# Nanobody variants against the oxidoreductase YkuV

The nanobody covers a surface of YkuV, a thiol-disulfide oxidoreductase from Bacillota, that is built mostly from loops, with some helix and a little strand. Acidic side chains lie there among polar and hydrophobic ones. Every structure and every effect on binding described here is computed, not measured.

Target sequence: MRLGQQIPDFDTTCEWLNSEPLLIGDKPTCFHFWSISCVLCKQAMPHFINLCIEYKSKVQFISVHTPLSDTDNNLLEINKVVEEQELKVPIAVDHNESISDAFQVTYVPAYYVFDEFGKLRHIQRGKTNLNMLEKNILRMI

Starting nanobody: QLQLVESGGGLVQAGGSMRLSCAASRNDSYLLLGWHRQAPGKQRELVAKIRVRRTHYADSVKGRFTISRDNTKNTVYLQMNSLKVEDTAVYYCAAIDRSRMEDYWGQGTQVTVSS

The two are predicted to dock like this:
């Protein structure tokens, strides 16, 4: 995706954890792509959760579980990791990868920050310092 | 340290079929596998890729090419049917380690489609 693009249309009919399927509203939105088999994703999770708690009232956070293999599609294992990591934001379980495909996600962890008009303002991937993610979130609020 | 070895290329008449194979040196189920091609004087382009549950094809090959994967053999295949002269290119196998942001490429195999 390119900066300034709109939030892609994506299929919300997948399994959701911590929420009913979401409608995107009129506030900044952060999409978080991760997998239970991704060590870097799990290492970044505590910092990401702190950002979610800090900015919950001003930013919609959505986590998307992106399978890297068929074994990653085990809903019991996904629930177990979500509970262990204390991830409480809405989570789309992207079993068929339709959401990841719409966002053109290749690598995890990945973070896509959209402004209140739904335009992409920041993309971040890999072992990137989440202080940069927070800086870009602050520019939106 | 991932090695990719392509095979199955060669000369084929237009309208014919060919199957490319790519053997990976490791059995890493989380690798995103695909095929790219480079025709003379053109940039390398994606042909097909296979994710866990989804496949993607370039518009120019949709309905004619099929990508498939055998995890027990660490092998990805490209079945090419209804070949056209425009399909002439060097075909490259690619593997993407999605969790380490590392990309690996094979040496390429020549496909030549004669009229």
């Amino acid at each position: 995706m390119r900066l300034g693009q709109q939030i892609p249309d994506f299929d919300t009919t997948c399994e959701w954890l911590n929420s009913e399927p979401l409608l995107i509203g009129d506030k900044p939105t952060c999409f978080h792509f991760w997998s239970i088999s991704c060590v870097l994703c799990k290492q970044a999770m505590p910092h990401f959760i702190n950002l979610c708690i800090e900015y919950k009232s001003k930013v919609q956070f959505i986590s998307v579980h992106t399978p890297l293999s068929d074994t990653d599609n085990n809903l019991l294992e996904i629930n177990k990791v979500v509970e262990e990591q204390e991830l409480k934001v809405p989570i789309a379980v992207d079993h068929n990868e339709s959401i990841s495909d719409a966002f053109q996600v290749t690598y995890v962890p990945a973070y896509y920050v959209f402004d209140e008009f739904g335009k992409l303002r920041h993309i971040q991937r890999g072992k990137t310092n989440l202080n940069m993610l927070e800086k870009n979130i602050l520019r939106m609020i | 340290q991932l090695q990719l070895v392509e095979s199955g290329g060669g000369l084929v008449q237009a309208g014919g079929s060919m199957r490319l194979s790519c053997a990976a040196s490791r059995n890493d189920s989380y690798l995103l596998l695909g095929w790219h091609r480079q025709a003379p004087g053109k940039q390398r382009e994606l042909v097909a890729k296979i994710r866990v549950r989804r496949t993607h094809y370039a518009d120019s090959v949709k309905g004619r090419f099929t990508i498939s994967r055998d995890n027990t053999k660490n092998t990805v295949y490209l079945q090419m049917n209804s070949l056209k002269v425009e399909d002439t290119a060097v075909y490259y196998c690619a593997a993407i380690d999605r969790s380490r942001m590392e990309d690996y490429w094979g040496q390429g195999t020549q496909v030549t489609v004669s009229s």

Residues are numbered sequentially along each chain, without an antibody numbering scheme. Each design changes the nanobody's binding loops (CDRs) and is compared with the parent sequence, the best design up to that point.

## R98W/M101G

Problem: In CDR3, R98 forms a salt bridge with target E97, lies against target L68 and T106, and hydrogen-bonds to the target backbone. Binder M101 rests on target Y107 and R125. What happens with tryptophan and glycine in their places?

Solution: The design ranks worse, and the parent sequence stays. The nanobody cannot be placed reliably, and this pair alone cannot show which change is responsible.

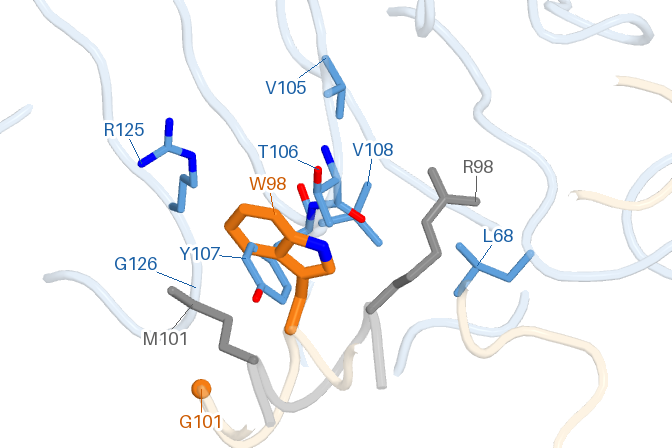
R98W/M101G laid onto the parent's pose near target L68, T106 and Y107, with old side chains gray, new ones orange and target residues blue. Throughout, dashed lines are the polar contacts of just the one model drawn; the text follows the consensus of the predictions, so the two can differ.

## Y30D/R54L

Problem: Y30 in CDR1 touches target L68. R54 in CDR2 lies along target N96, E97 and S98 and pairs with target D101. How do aspartate and leucine compare?

Solution: Predicted affinity increases, and both changes are carried forward. Binder D30 only grazes the target, while L54 sits against target E97 and D101. Binder K49 now pairs with target D101, and binder R51 settles against target S100 and D101. This CDR2 rearrangement may explain the gain, though neither change is tested alone.

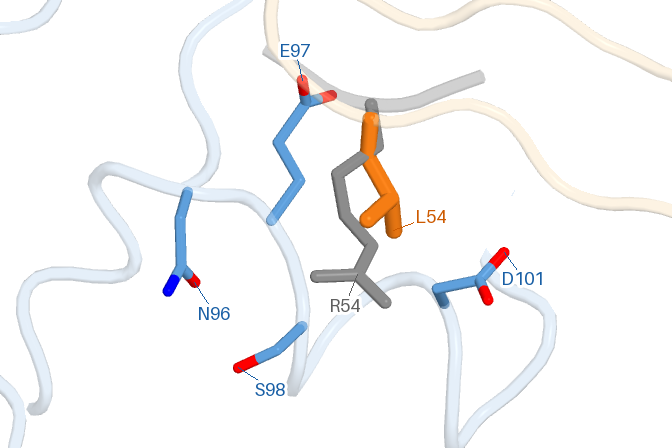
R54L beside target N96, E97, S98 and D101.

## R98K

Problem: Binder R98 still pairs with target E97 and contacts target L68, T106 and V108. Can lysine, also positive, take its place?

Solution: The design scores far below the parent sequence. No dependable pose emerges, suggesting that charge is insufficient without arginine's flat, hydrogen-bonding guanidinium group.

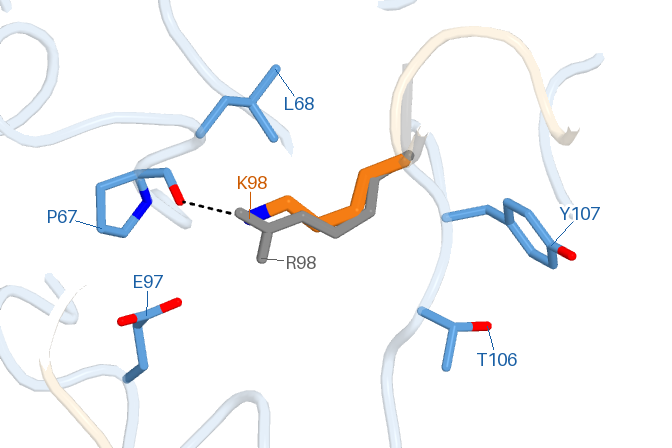
R98K near target L68, E97 and T106.

## R98F/M101G

Problem: Binder R98 lies against target L68 and T106, and binder M101 against target Y107, R125 and G126. What do phenylalanine and glycine do here?

Solution: The pair is predicted to be very harmful. The binding mode becomes uncertain, plausibly because phenylalanine cannot pair with target E97 and glycine offers no side chain for packing.

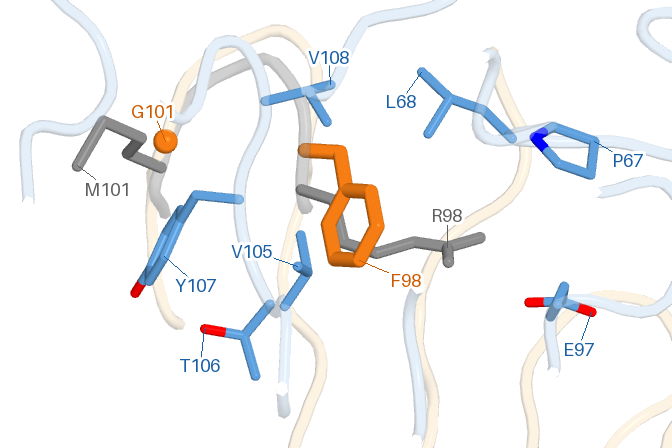
R98F/M101G with target L68, E97, T106 and Y107.

## K49R

Problem: K49 in CDR2 makes a salt bridge with target D101. What follows from exchanging it for arginine?

Solution: This design ranks better and becomes the parent sequence. Binder R49 merely brushes target T106 in this model, but binder L32 gains packing with target T106, and binder L54 with target S98. The benefit may be indirect, since the arginine's own contacts do not explain it.

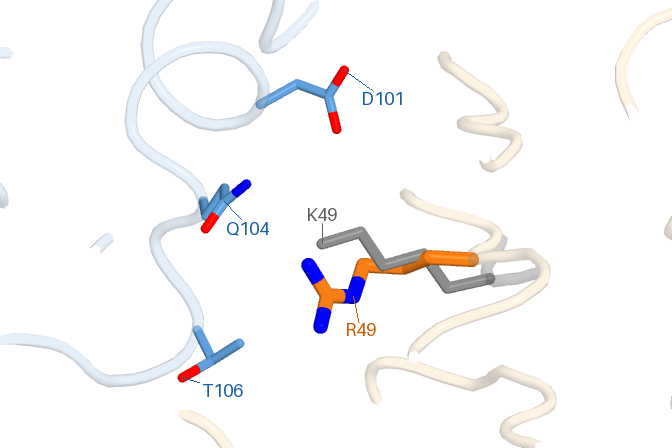
K49R with target D101, Q104 and T106.

## H56N

Problem: H56 in CDR2 leans on target D101 and hydrogen-bonds to it. How does the smaller asparagine fare?

Solution: Predicted affinity decreases, so histidine stays. Asparagine keeps the hydrogen bond without the packing, and binder R51 and L54 also lose packing. The ring may help seat this part of CDR2.

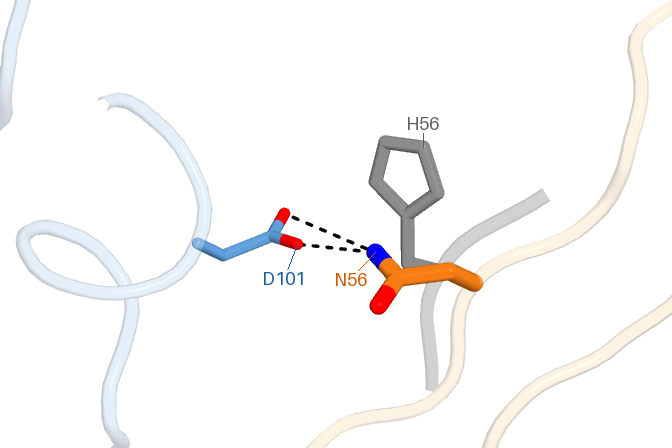
H56N beside target D101.

## M101S

Problem: Binder M101 reaches target Y107, R125 and G126. What if it shrinks to serine?

Solution: The change is predicted to be harmless but brings no gain, so methionine stays. Serine touches only target Y107, which suggests that the longer reach is dispensable. Elsewhere, binder R51 loses its salt bridge with target E97, while binder R53 gains contacts with target N96 and E97.

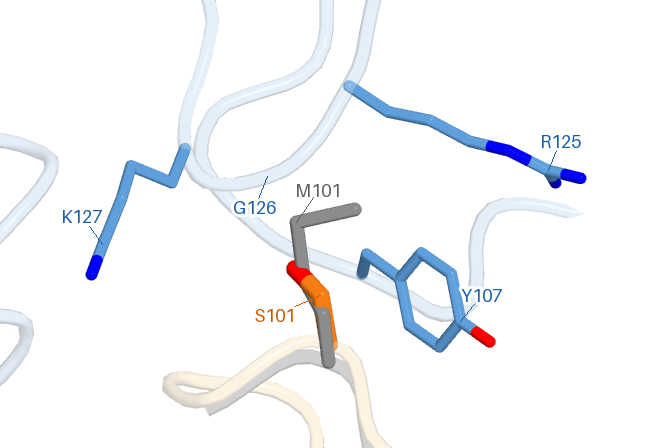
M101S near target Y107, R125 and G126.

## R98W

Problem: Binder R98 spans target L68, E97 and T106. What does tryptophan do when binder M101 is left in place?

Solution: The design ranks far worse. It has no trustworthy pose, probably because the bulky, neutral indole cannot reproduce arginine's polar contacts. In this parent sequence, the damage needs no accompanying glycine.

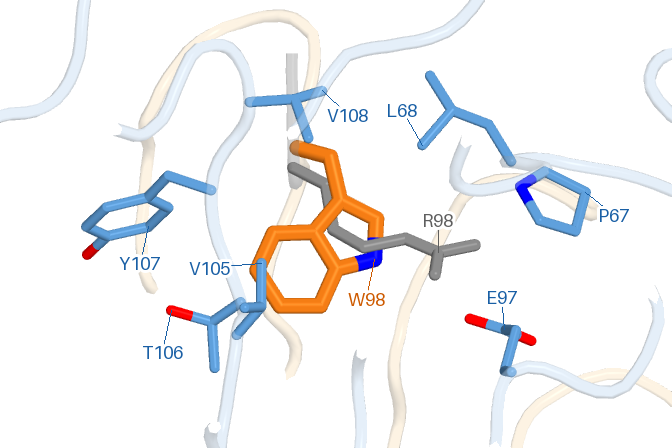
R98W laid onto the parent's pose near target L68, E97 and T106.

## S29A

Problem: S29 in CDR1 lightly touches target L68 and S69. Does removing its hydroxyl matter?

Solution: The design scores level with the parent sequence, which is retained. Alanine makes the same glancing contacts, so the hydroxyl seems to contribute little.

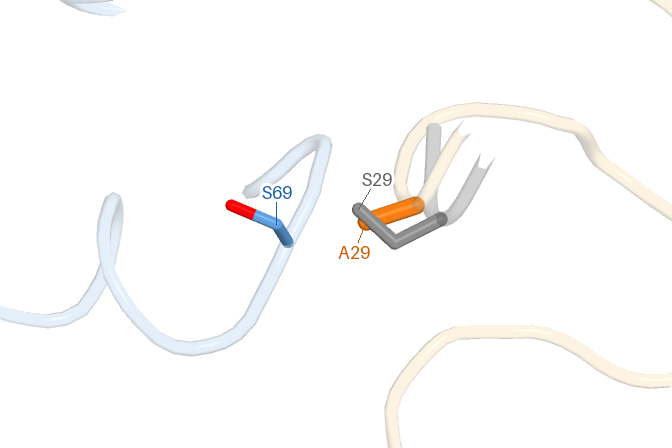
S29A beside target S69.

## R51Y/V52Y

Problem: In CDR2, R51 pairs with target E97 and D101 and hydrogen-bonds to the backbone of target V105. Binder V52 nestles among target L68, S69, D70 and E97. What happens when both become tyrosine?

Solution: Predicted affinity decreases sharply. The complex cannot be modelled with confidence. Lost charge at position 51 and crowding at 52 are both plausible causes, and this design cannot separate them.

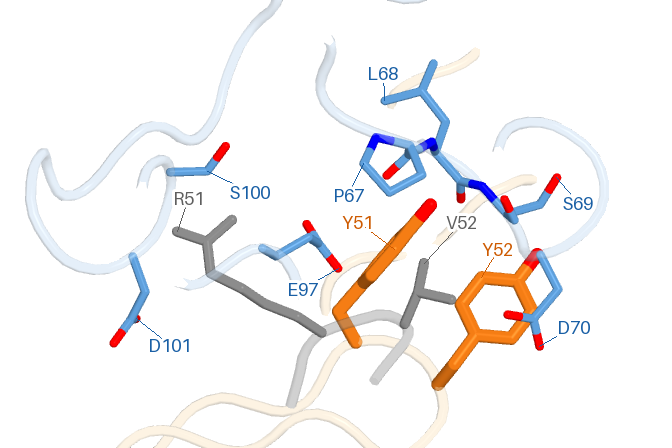
R51Y/V52Y laid onto the parent's pose near target L68, D70, E97 and D101.

## D30H

Problem: D30 in CDR1 skims target L68 and S69. How does histidine compare?

Solution: The two rank about equally, and aspartate stays. Histidine hydrogen-bonds to target S37 and rests against it and target L68, while binder R51 loses packing with target S100. The gains and losses may cancel.

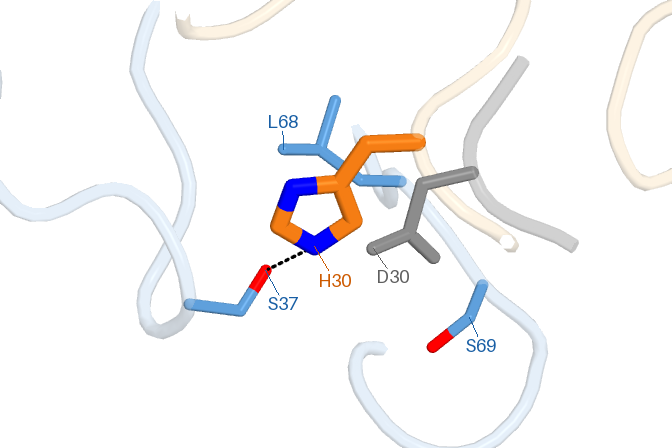
D30H with target S37, L68 and S69.

## R98L

Problem: Binder R98 combines packing against target L68 and T106 with a salt bridge to target E97. What does an aliphatic leucine offer here?

Solution: It is predicted to be very harmful. No reliable pose is found, and hydrophobic packing alone appears unable to replace arginine's reach and charge.

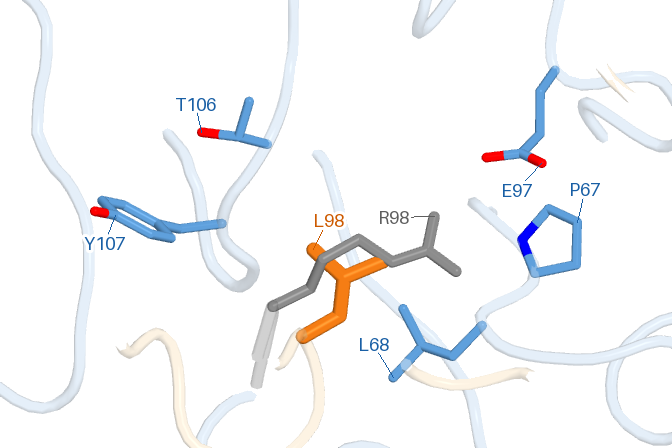
R98L laid onto the parent's pose near target L68, E97 and T106.

## D28I

Problem: D28 in CDR1 has no persistent contact with the target. What comes of making it isoleucine?

Solution: The design scores above the parent sequence and replaces it. Isoleucine makes no lasting contact either. Binder L54 shifts from target S98 to E97, and binder H56 loses its hold on target D101. These contacts do not explain the gain, though altered loop shape or one less negative charge facing an acidic surface might.

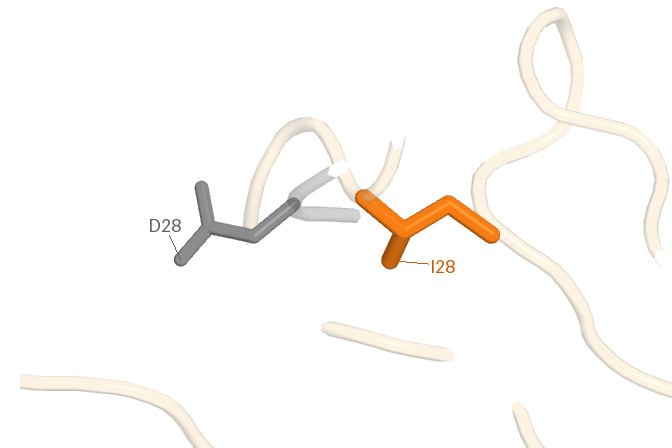
D28I, with no target residue close enough to be drawn.

## I96A

Problem: I96 in CDR3 lies against target Y107. What is the effect of trimming it to alanine?

Solution: Predicted affinity is essentially unchanged, and isoleucine stays. Alanine only just reaches target T106 and Y107, so the larger side chain's packing appears to matter little.

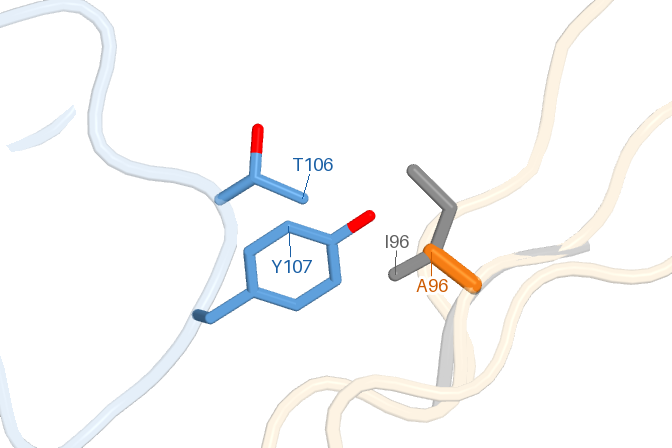
I96A near target T106 and Y107.

## R53E

Problem: R53 in CDR2 forms a salt bridge with target D70. How does the design respond to glutamate?

Solution: It ranks far worse. Glutamate puts a negative charge close to target D70, and neighbouring binder V52 loses its packing against target L68. Repulsion in place of attraction probably unsettles the loop.

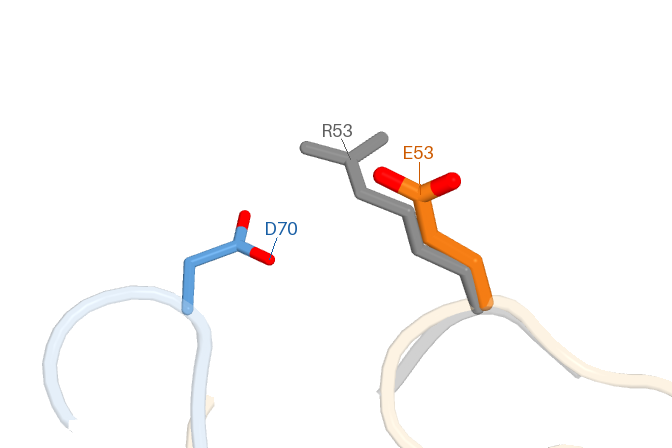
R53E beside target D70.

## R98F

Problem: Binder R98 pairs with target E97 and hydrogen-bonds to the backbone of target L68 and V108. What does phenylalanine do as a single change?

Solution: The design scores far below the parent sequence. Its placement is uncertain, and the likely reason is that the ring supplies neither charge nor side-chain hydrogen bonds.

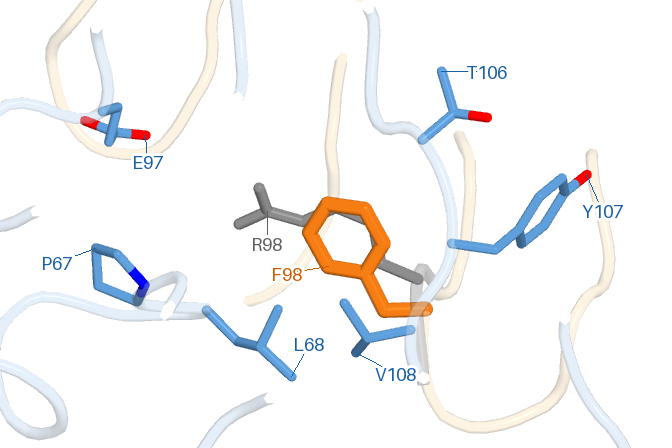
R98F with target L68, E97, T106 and V108.

## What this surface asks of a binder

The best design carries D28I/Y30D/K49R/R54L. It ranks far better than the start, and its interface is predicted with confidence.

Final nanobody: QLQLVESGGGLVQAGGSMRLSCAASRNISDLLLGWHRQAPGKQRELVARIRVRLTHYADSVKGRFTISRDNTKNTVYLQMNSLKVEDTAVYYCAAIDRSRMEDYWGQGTQVTVSS

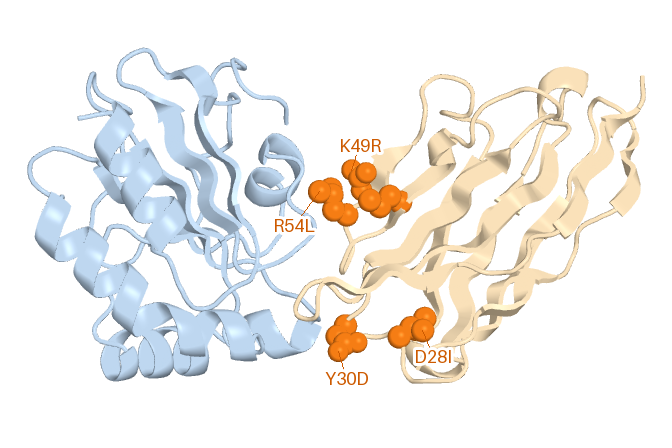
The whole final complex, with the target pale blue, the binder pale orange and side chains that differ from the start as orange spheres.

The predictions most clearly favor arginine at binder position 98, where it pairs with target E97, lies against target L68 and T106, and hydrogen-bonds to the target backbone. Lysine, leucine, phenylalanine and tryptophan each rank far worse.

They also favor a positive CDR2 facing the target's acids. In the final model, binder R53 pairs with target D70, and binder R49 and R51 both pair with target D101, although R49 lacks that bridge when first introduced. Binder V52 and L54 supply packing alongside. Arginine is preferred to lysine at binder position 49, and histidine to asparagine at 56.

Other binder positions are more permissive. Alanine at 29 or 96, histidine at 30 and serine at 101 are each predicted to be harmless, and isoleucine is favored over aspartate at 28 without any steady contact. What the predictions advise against is replacing binder R98, placing an acid opposite target D70, or exchanging binder R51 and V52 together for tyrosines.